This site poses a problem of mixed chemistry: a binder has to cover exposed hydrophobic side chains on the target's strands and an adjoining helix while accommodating the charged and polar groups around them. The target is a CheW-like domain-containing protein from Bacillota, possibly just one domain of it, and the binder is a 90-residue miniprotein. Structures and binding outcomes here are all computed, and none is measured.

Target sequence: MDYENIEEFEDIEFPWLIFKLNSNLYTVNSKLITSIVIKPDEMTFVPNVANYMSGLIHLRGNVVPLINLKALFKISSKNEDVNEEEQKDVKGMVIVLEKDNSFAGLIVDEVLSVENITIFEETEEIRKMYKSGFIKGVAKGQKNSDVFLILDEERIMSMA

Starting binder: NPPPPSEEAQEKLDDLLFRLRAVIILYQQQDPDDPDFKEDLKDSLIRAAKNRGYTAEVEIDDDGVRFYVRDDDNPDEEYEEEIKVDFRPQ

This is the structural model for those sequences.
């Protein structure tokens, strides 16, 4: 099969966490995940940082910067039109990643599931679309035909 | 009634649809600087379909993308899909 040499997904033995920003589905390999927590109400504010840096939290002896992925990706929150009661009930989640002794907490709307994925072999045109962003690939869920956007976690964590 | 499509034809269509949906979602993730952003997306979708043996017609507005695809080798069926995507700047 023409796909035997796809090495960009070397962590295939670990399942992938599926999460949501608005109506779009994203994924990150669970090997990198140390915790998933409800977004805290209180965090340490850091002045004079980029708008996607929401603050800091302390988690099990580590200082974890929190990155608002919707702000980083420059997408608006569709929850702005919901009433206050619905906003209070939707807290968001934090996915805590660790790589090379660095930590980052990614603020997302919802964590959905842990799945195996089918790696999508991209044409050069599709590859060019995400070279300048925070996405490094696309994947297809084994249970359905939804598109999962694979995070470029190294690039995202470098923004913290 | 025409015979049901072969498993191969359905798999070919499913692969195309996944690729078109991926293109649309990836374009939504970008902050377009080009005033021709919608035209560039339309051209990308048409080219992606053509590379797979399909002719596509694409309609884009601020609320989403509607596309129609037809297999060049089986022109008697047209598949339509609409994907809701907010392209307004925020």
């Amino acid at each position: 099969m023409d796909y035997e040499n796809i090495e960009e997904f070397e962590d295939i033995e670990f399942p992938w966490l599926i999460f949501k920003l608005n109506s779009n589905l994203y994924t990150v390999n669970s090997k990198l995940i140390t915790s998933i927590v409800i977004k805290p109400d209180e965090m340490t504010f850091v002045p004079n940082v980029a708008n996607y840096m929401s603050g800091l939290i302390h988690l099990r002896g580590n200082v974890v910067p929190l990155i608002n992925l919707k702000a980083l990706f420059k997408i608006s929150s569709k929850n702005e039109d919901v009433n206050e009661e619905e906003q209070k009930d939707v807290k968001g989640m934090v996915i805590v990643l660790e790589k090379d002794n660095s930590f980052a907490g990614l603020i997302v709307d919802e964590v959905l599931s842990v799945e195996n994925i089918t790696i999508f072999e991209e044409t050069e045109e599709i590859r060019k679309m995400y070279k300048s962003g925070f996405i490094k690939g696309v994947a297809k869920g084994q249970k359905n035909s939804d598109v999962f956007l694979i995070l470029d976690e190294e690039r995202i964590m470098s923004m913290a | 009634n025409p015979p049901p499509p072969s498993e191969e034809a359905q798999e070919k269509l499913d692969d195309l649809l996944f690729r078109l949906r991926a293109v649309i979602i990836l374009y939504q993730q970008q902050d377009p600087d080009d005033p021709d952003f919608k035209e560039d997306l339309k051209d990308s979708l048409i080219r992606a379909a053509k590379n797979r043996g399909y002719t596509a017609e694409v309609e884009i507005d601020d609320d989403g993308v509607r596309f129609y695809v037809r297999d060049d080798d089986n022109p008697d069926e047209e598949y339509e899909e609409e994907i809701k995507v907010d392209f307004r700047p925020q």

At the start, the binder's first helix lays Phe18, Ala22, Val23, Ile25 and Leu26 over a target patch that includes Ile126, Met129, Val138, Val147 and Leu149. From the second helix, binder Arg47 pairs with target Glu125. Each step alters the best design so far, the incumbent, and is judged against it.

The first step puts methionine in place of binder Gln28, and the modelled variant seems no different as a binder. Glutamine hydrogen-bonds to target Asn24, whereas methionine finds no steady partner, and binder Gln30 also loses its bond to the target backbone. These bonds appear dispensable here, but the swap gains nothing and is dropped.

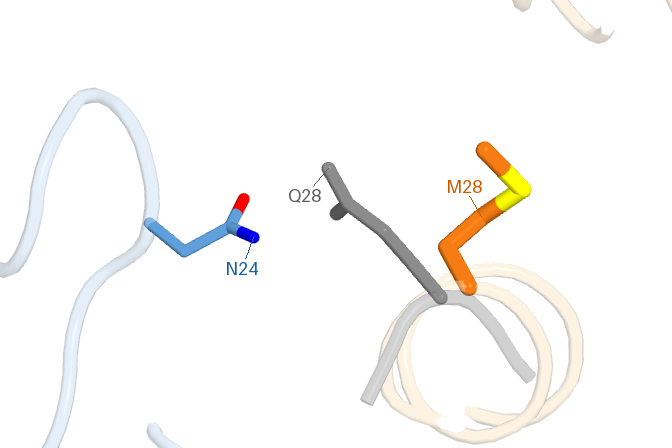
Methionine in place of binder Gln28 near target Asn24, with the old side chain gray, the new one orange and target residues blue. In every panel, a dashed line is a polar contact in that particular model; the description keeps to bonds found in a majority of the models.

With histidine in place of Gln29, the binder is predicted to outperform the incumbent. This first-helix position keeps its hydrogen bond and packing with target Tyr26, and trades target Leu149 for Phe73. A polar ring plausibly suits these aromatic neighbours, enough to offset the loss of binder Arg47's salt bridge. His29 is carried forward.

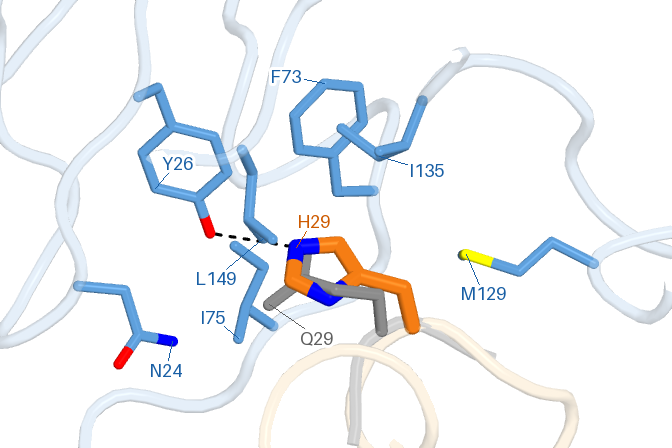
Histidine in place of binder Gln29, with target Tyr26, Phe73 and Leu149.

Aspartate in place of binder Arg19 gives better predicted binding. The arginine only grazes target Glu121 and Thr123, while aspartate rests against target Ile126. On the second helix, binder Ser44 now hydrogen-bonds to target Glu125 and Arg47 recovers its salt bridge there. An acid is no obvious partner for isoleucine, so the benefit may come from a shorter side chain letting both helices settle. Asp19 stays.

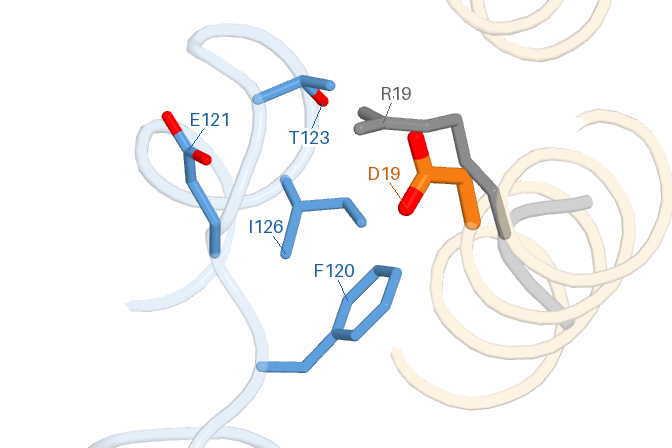
Aspartate in place of binder Arg19, with target Glu121, Thr123 and Ile126.

When asparagine is modelled in place of Gln90, at the binder's C-terminus, the complex is essentially unaffected. Packing against target Ser76 gives way to a hydrogen bond with the backbone of target Lys74, apparently an even trade. The incumbent stands.

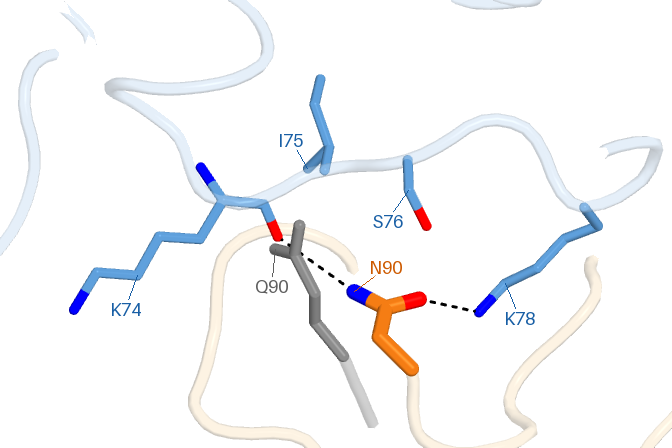
Asparagine in place of binder Gln90, with target Lys74 and Ser76.

The binder bearing lysine in place of Ala48 underperforms the incumbent in the prediction. Alanine sits against target Glu125 from the second helix, but lysine hardly reaches that acid or target Thr123, and forms no salt bridge. Binder Asp19, Val23 and Ile25 lose packing, although contacts appear elsewhere. The long side chain may disturb how the helices sit, and it is discarded.

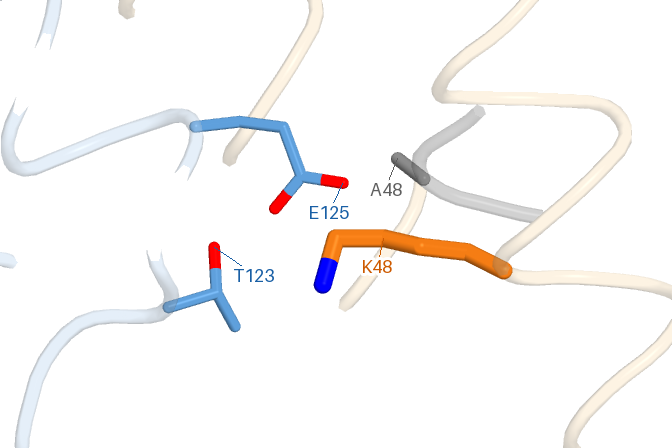
Lysine in place of binder Ala48, with target Thr123 and Glu125.

Following three swaps together, tryptophan in place of binder Phe18, glutamate in place of Gln30 and asparagine in place of Gln90, the computed complex is more stable. Tryptophan gives up target Phe120, keeps Val138, Ala139, Lys140 and Val147, and adds a hydrogen bond to the backbone of Asp146, which phenylalanine cannot make. Glu30 loses glutamine's bond to the backbone of target Met129, and both it and Asn90 touch the target only lightly. Binder Asp15 gains a salt bridge to target Lys140, and binder Pro89 engages target Ile75 and Lys78. Asn90 alone made little difference earlier, but the gain cannot be assigned to any one swap. All three enter the incumbent.

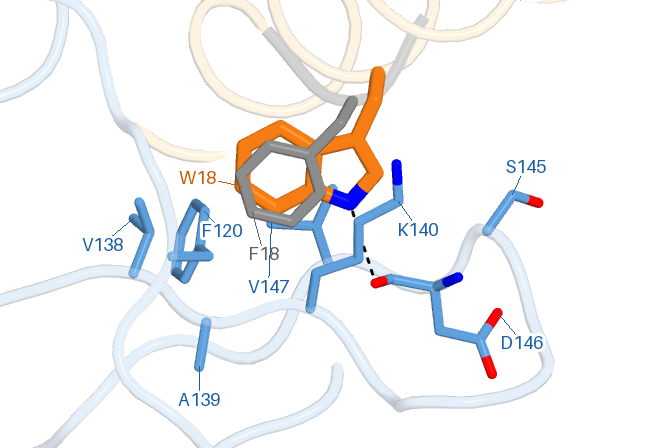
Tryptophan in place of binder Phe18, with target Val138, Lys140, Asp146 and Val147.

The variant with tyrosine in place of binder Trp18 is, as modelled, a much weaker binder. Tyrosine still lies against target Val138, Lys140 and Val147, but its hydrogen bond goes to the backbone of Ala139 instead of Asp146. Binder Leu26 loses target Val138, and the Asp15 salt bridge disappears. The indole's breadth and bonding geometry both seem to matter, and Trp18 remains.

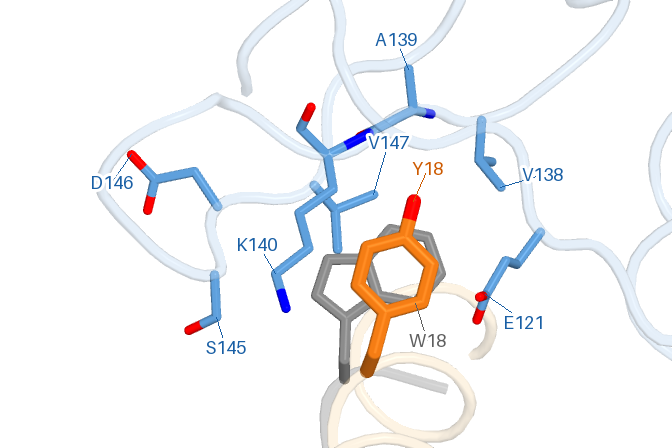
Tyrosine in place of binder Trp18, with target Ala139, Lys140, Asp146 and Val147.

Carrying alanine in place of Leu26, the binder is predicted to fall far behind the incumbent. Leucine reaches from the first helix to target Met129, Tyr130, Val138 and Leu149, while alanine reaches only Met129. The swap probably leaves a hollow in the hydrophobic centre of the interface, and it is rejected.

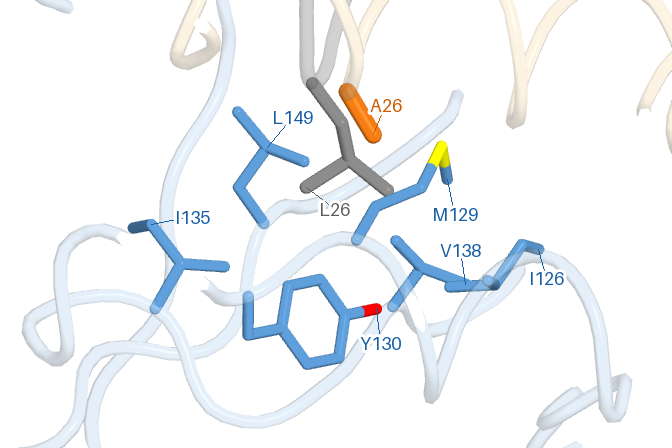
Alanine in place of binder Leu26, with target Met129, Tyr130, Val138 and Leu149.

With isoleucine in place of binder Val23, leucine in place of Val69 and glutamate in place of Asp76, predicted binding is about the same. Isoleucine leans on target Met129 just as valine does. The other two positions, in a strand and a loop, have no lasting contact with the target before or after. None of these conservative swaps is kept.

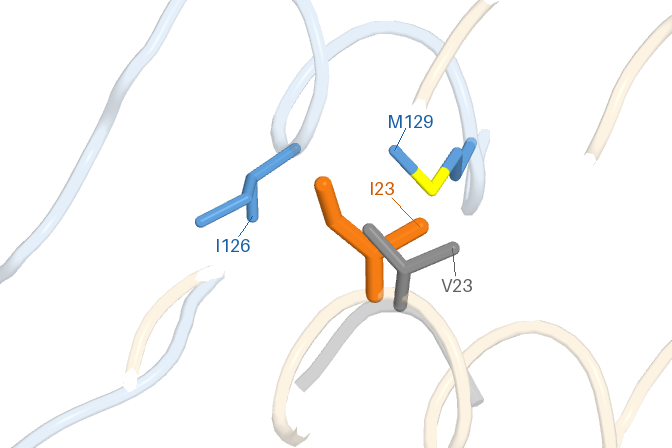
Isoleucine in place of binder Val23, with target Ile126 and Met129.

Modelling asparagine in place of binder Pro89 leaves the complex about as stable. Proline's packing on target Ile75 and backbone bond with Lys78 give way to a hydrogen bond with target Ser76, while binder Asn90 takes over Ile75. The tail seems to have several comparable resting places, and the incumbent is unchanged.

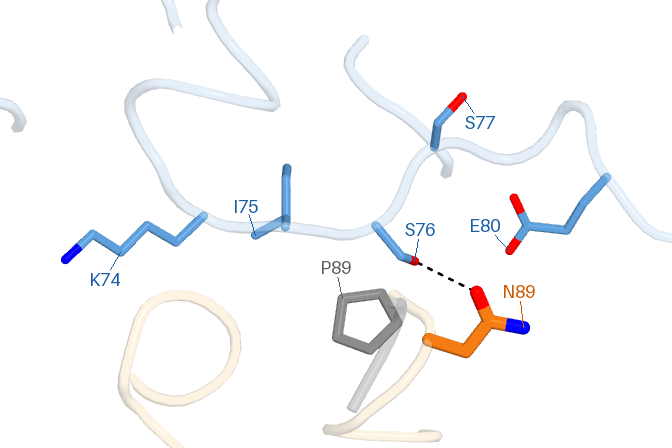
Asparagine in place of binder Pro89, with target Ile75 and Ser76.

The binder bearing glutamine in place of Ala22 does far worse than the incumbent in the prediction. Alanine sits against target Val147, in the middle of the first helix's binding face. The variant yields no reliable binding arrangement, so its contacts cannot be read, but a longer, polar side chain probably does not fit this close hydrophobic approach. Ala22 is retained.

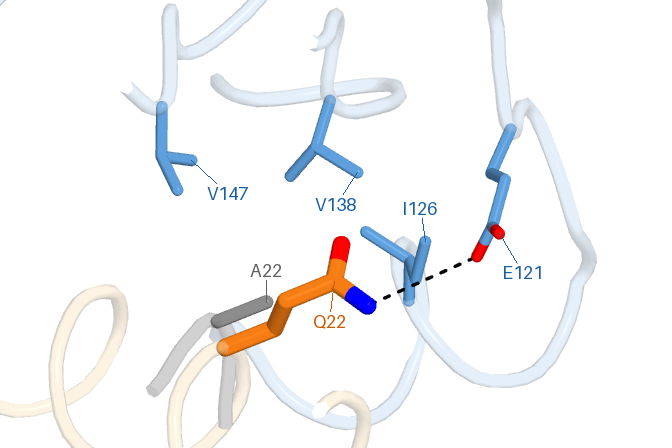
Glutamine in place of binder Ala22, with target Ile126, Val138 and Val147.

Following the swap to serine in place of binder Gln28, the computed complex is less stable. Serine merely brushes target Asn24 and Ile75, forfeiting the hydrogen bond to Asn24, and binder Pro89 loses its hold on the target. Methionine also lost that bond, without penalty, so side-chain length or helix preference may matter more than the bond itself. Gln28 stays.

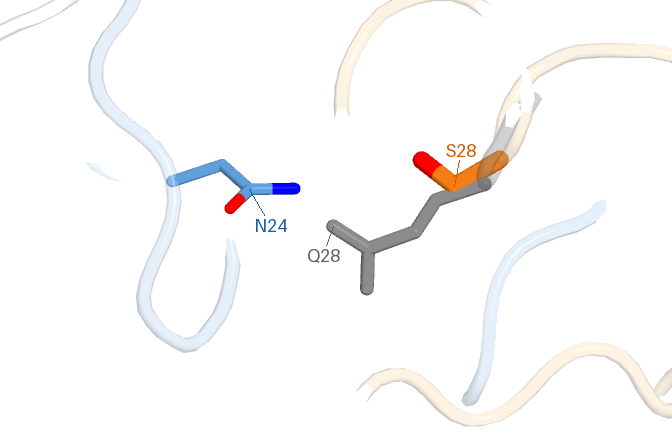
Serine in place of binder Gln28, with target Asn24.

The variant with methionine in place of binder Arg21, leucine in place of Ala22 and glutamine in place of Asn90 is predicted to be a much weaker binder. In the incumbent, Arg21 skims target Ser145 and Val147, Ala22 meets Val147, and Asn90 skims Ser76 and Lys78. The variant cannot be placed on the target with confidence. Crowding at position 22 would fit the glutamine result, though this step does not isolate it. All three swaps are dropped.

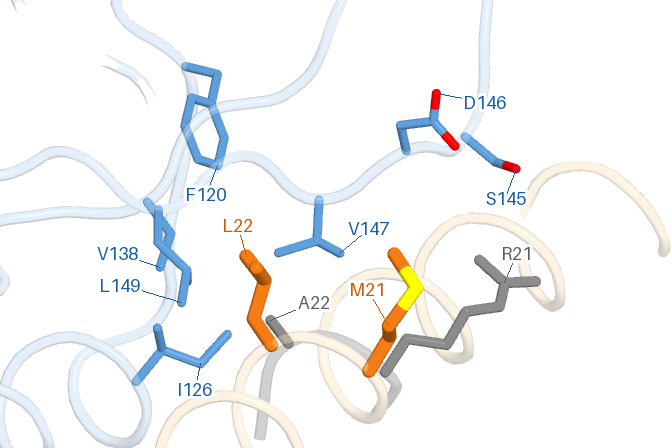
Methionine and leucine in place of binder Arg21 and Ala22, laid onto the earlier design's pose beside target Ser145, Val147 and Leu149.

With alanine in place of Val23, the binder falls well short of the incumbent in modelled binding. Both residues touch target Met129, and the only contact lost is binder Pro89's backbone bond with target Lys78, which hardly explains so large a drop. Since isoleucine is tolerated, hydrophobic bulk may be what counts. Valine is kept.

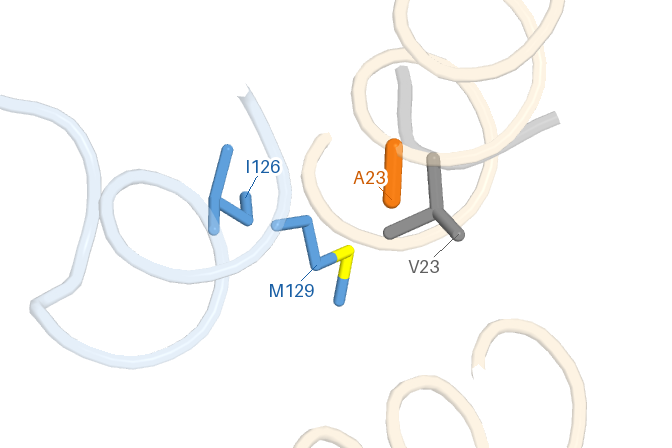
Alanine in place of binder Val23, with target Ile126 and Met129.

Tryptophan in place of binder Leu26 makes predicted binding far worse. The indole keeps target Met129, Tyr130 and Val138, adds Ile135 and Gly137, and hydrogen-bonds to the Met129 backbone, but loses Leu149. Touching more of the target does not ensure a better fit. Taken with the alanine result, this suggests a hollow sized for leucine, which remains.

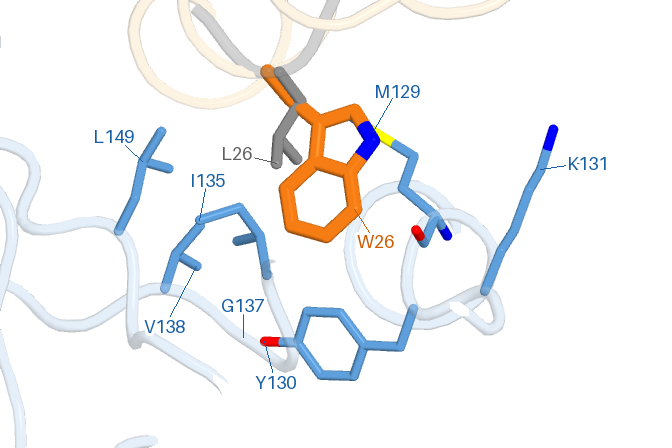
Tryptophan in place of binder Leu26, with target Met129, Tyr130, Ile135, Val138 and Leu149.

When phenylalanine is modelled in place of binder Asp31, the complex is stabilized. The aspartate, in the loop after the first helix, has no steady partner, whereas the ring lies against target Lys131, probably using the lysine's hydrocarbon stretch. Binder His29 gains target Ile135 and Leu149, and binder Glu30 gains Tyr130. This added packing seems to outweigh the loss of polar links from binder Asp15, Gln28 and Pro89. Phe31 joins the incumbent.

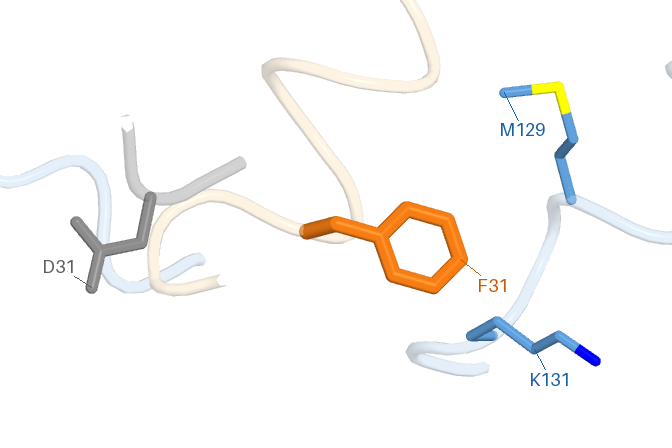
Phenylalanine in place of binder Asp31, with the old binder laid onto the new pose beside target Met129 and Lys131.

The binder bearing lysine in place of Glu11, lysine in place of Arg21 and glutamate in place of Asp61 is predicted to perform like the incumbent. Lys21 keeps arginine's packing against target Ser145 and Val147 and adds a bond to the Ser145 backbone, with no evident net benefit. Positions 11 and 61, in the first helix and a strand, make no steady contact either way. The swaps are not adopted.

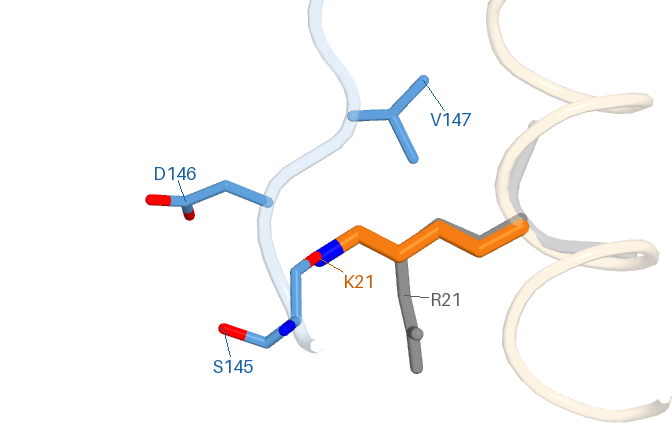
Lysine in place of binder Arg21, with target Ser145, Asp146 and Val147.

Following the swap to glutamate in place of binder Asp34, the computed complex is about equally stable. Neither acid engages the target from this loop. Binder Trp18 takes over target Ser145 from Arg21, and Phe31 gains target Met129, but these shifts bring no clear advantage. The incumbent stands.

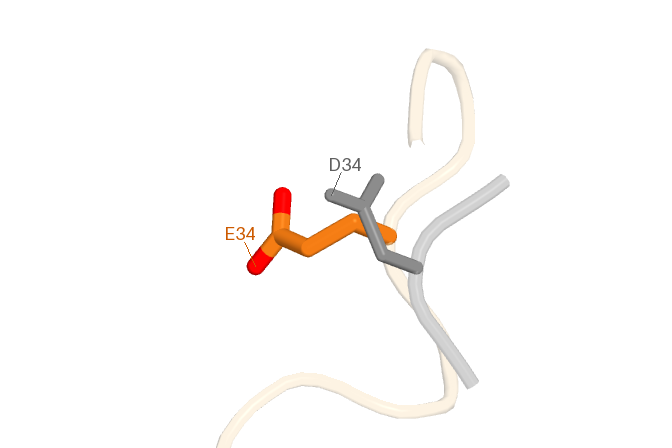
Glutamate in place of binder Asp34, with no target residue close enough to be drawn.

The best design overall carries Trp18, Asp19, His29, Glu30, Phe31 and Asn90. It is predicted to bind far better than the starting design, with a confidently modelled interface.

Final binder: NPPPPSEEAQEKLDDLLWDLRAVIILYQHEFPDDPDFKEDLKDSLIRAAKNRGYTAEVEIDDDGVRFYVRDDDNPDEEYEEEIKVDFRPN

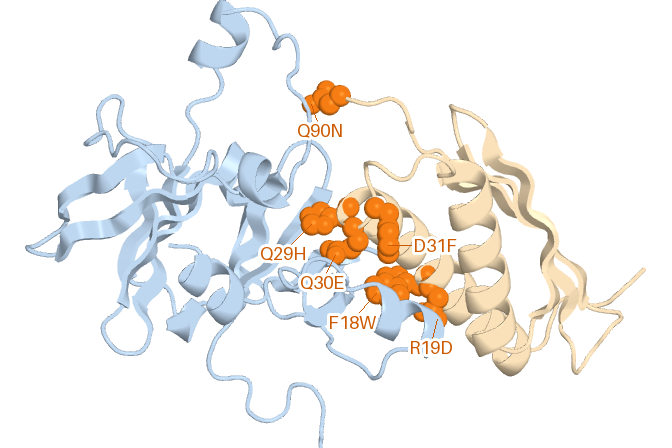
The whole final complex, with the target pale blue, the binder pale orange and side chains that differ from the start as orange spheres.

The predictions favor a binder whose first helix matches the target's hydrophobic patch in size at each position. That means tryptophan at binder position 18, covering target Val138 to Lys140 and bonding to the Asp146 backbone, and alanine at 22 against target Val147. Position 23 suits valine or isoleucine against target Met129, and 26 suits leucine among target Met129, Tyr130, Val138 and Leu149. Around this core they favor histidine at 29 beside target Tyr26 and Phe73, phenylalanine at 31 against target Lys131, and aspartate over arginine at 19. In the final model, binder Glu30 also hydrogen-bonds to target Lys131 and Ser132, while Ser44, Arg47 and Ala48 gather around target Glu125.

The predictions disfavor enlarging binder position 22, shrinking 23, moving 26 to either extreme of size, and placing tyrosine at 18, serine at 28 or lysine at 48. The swaps tried in the tail and away from the interface offer little by themselves, and an added hydrogen bond is not expected to make up for a poorer fit in the core.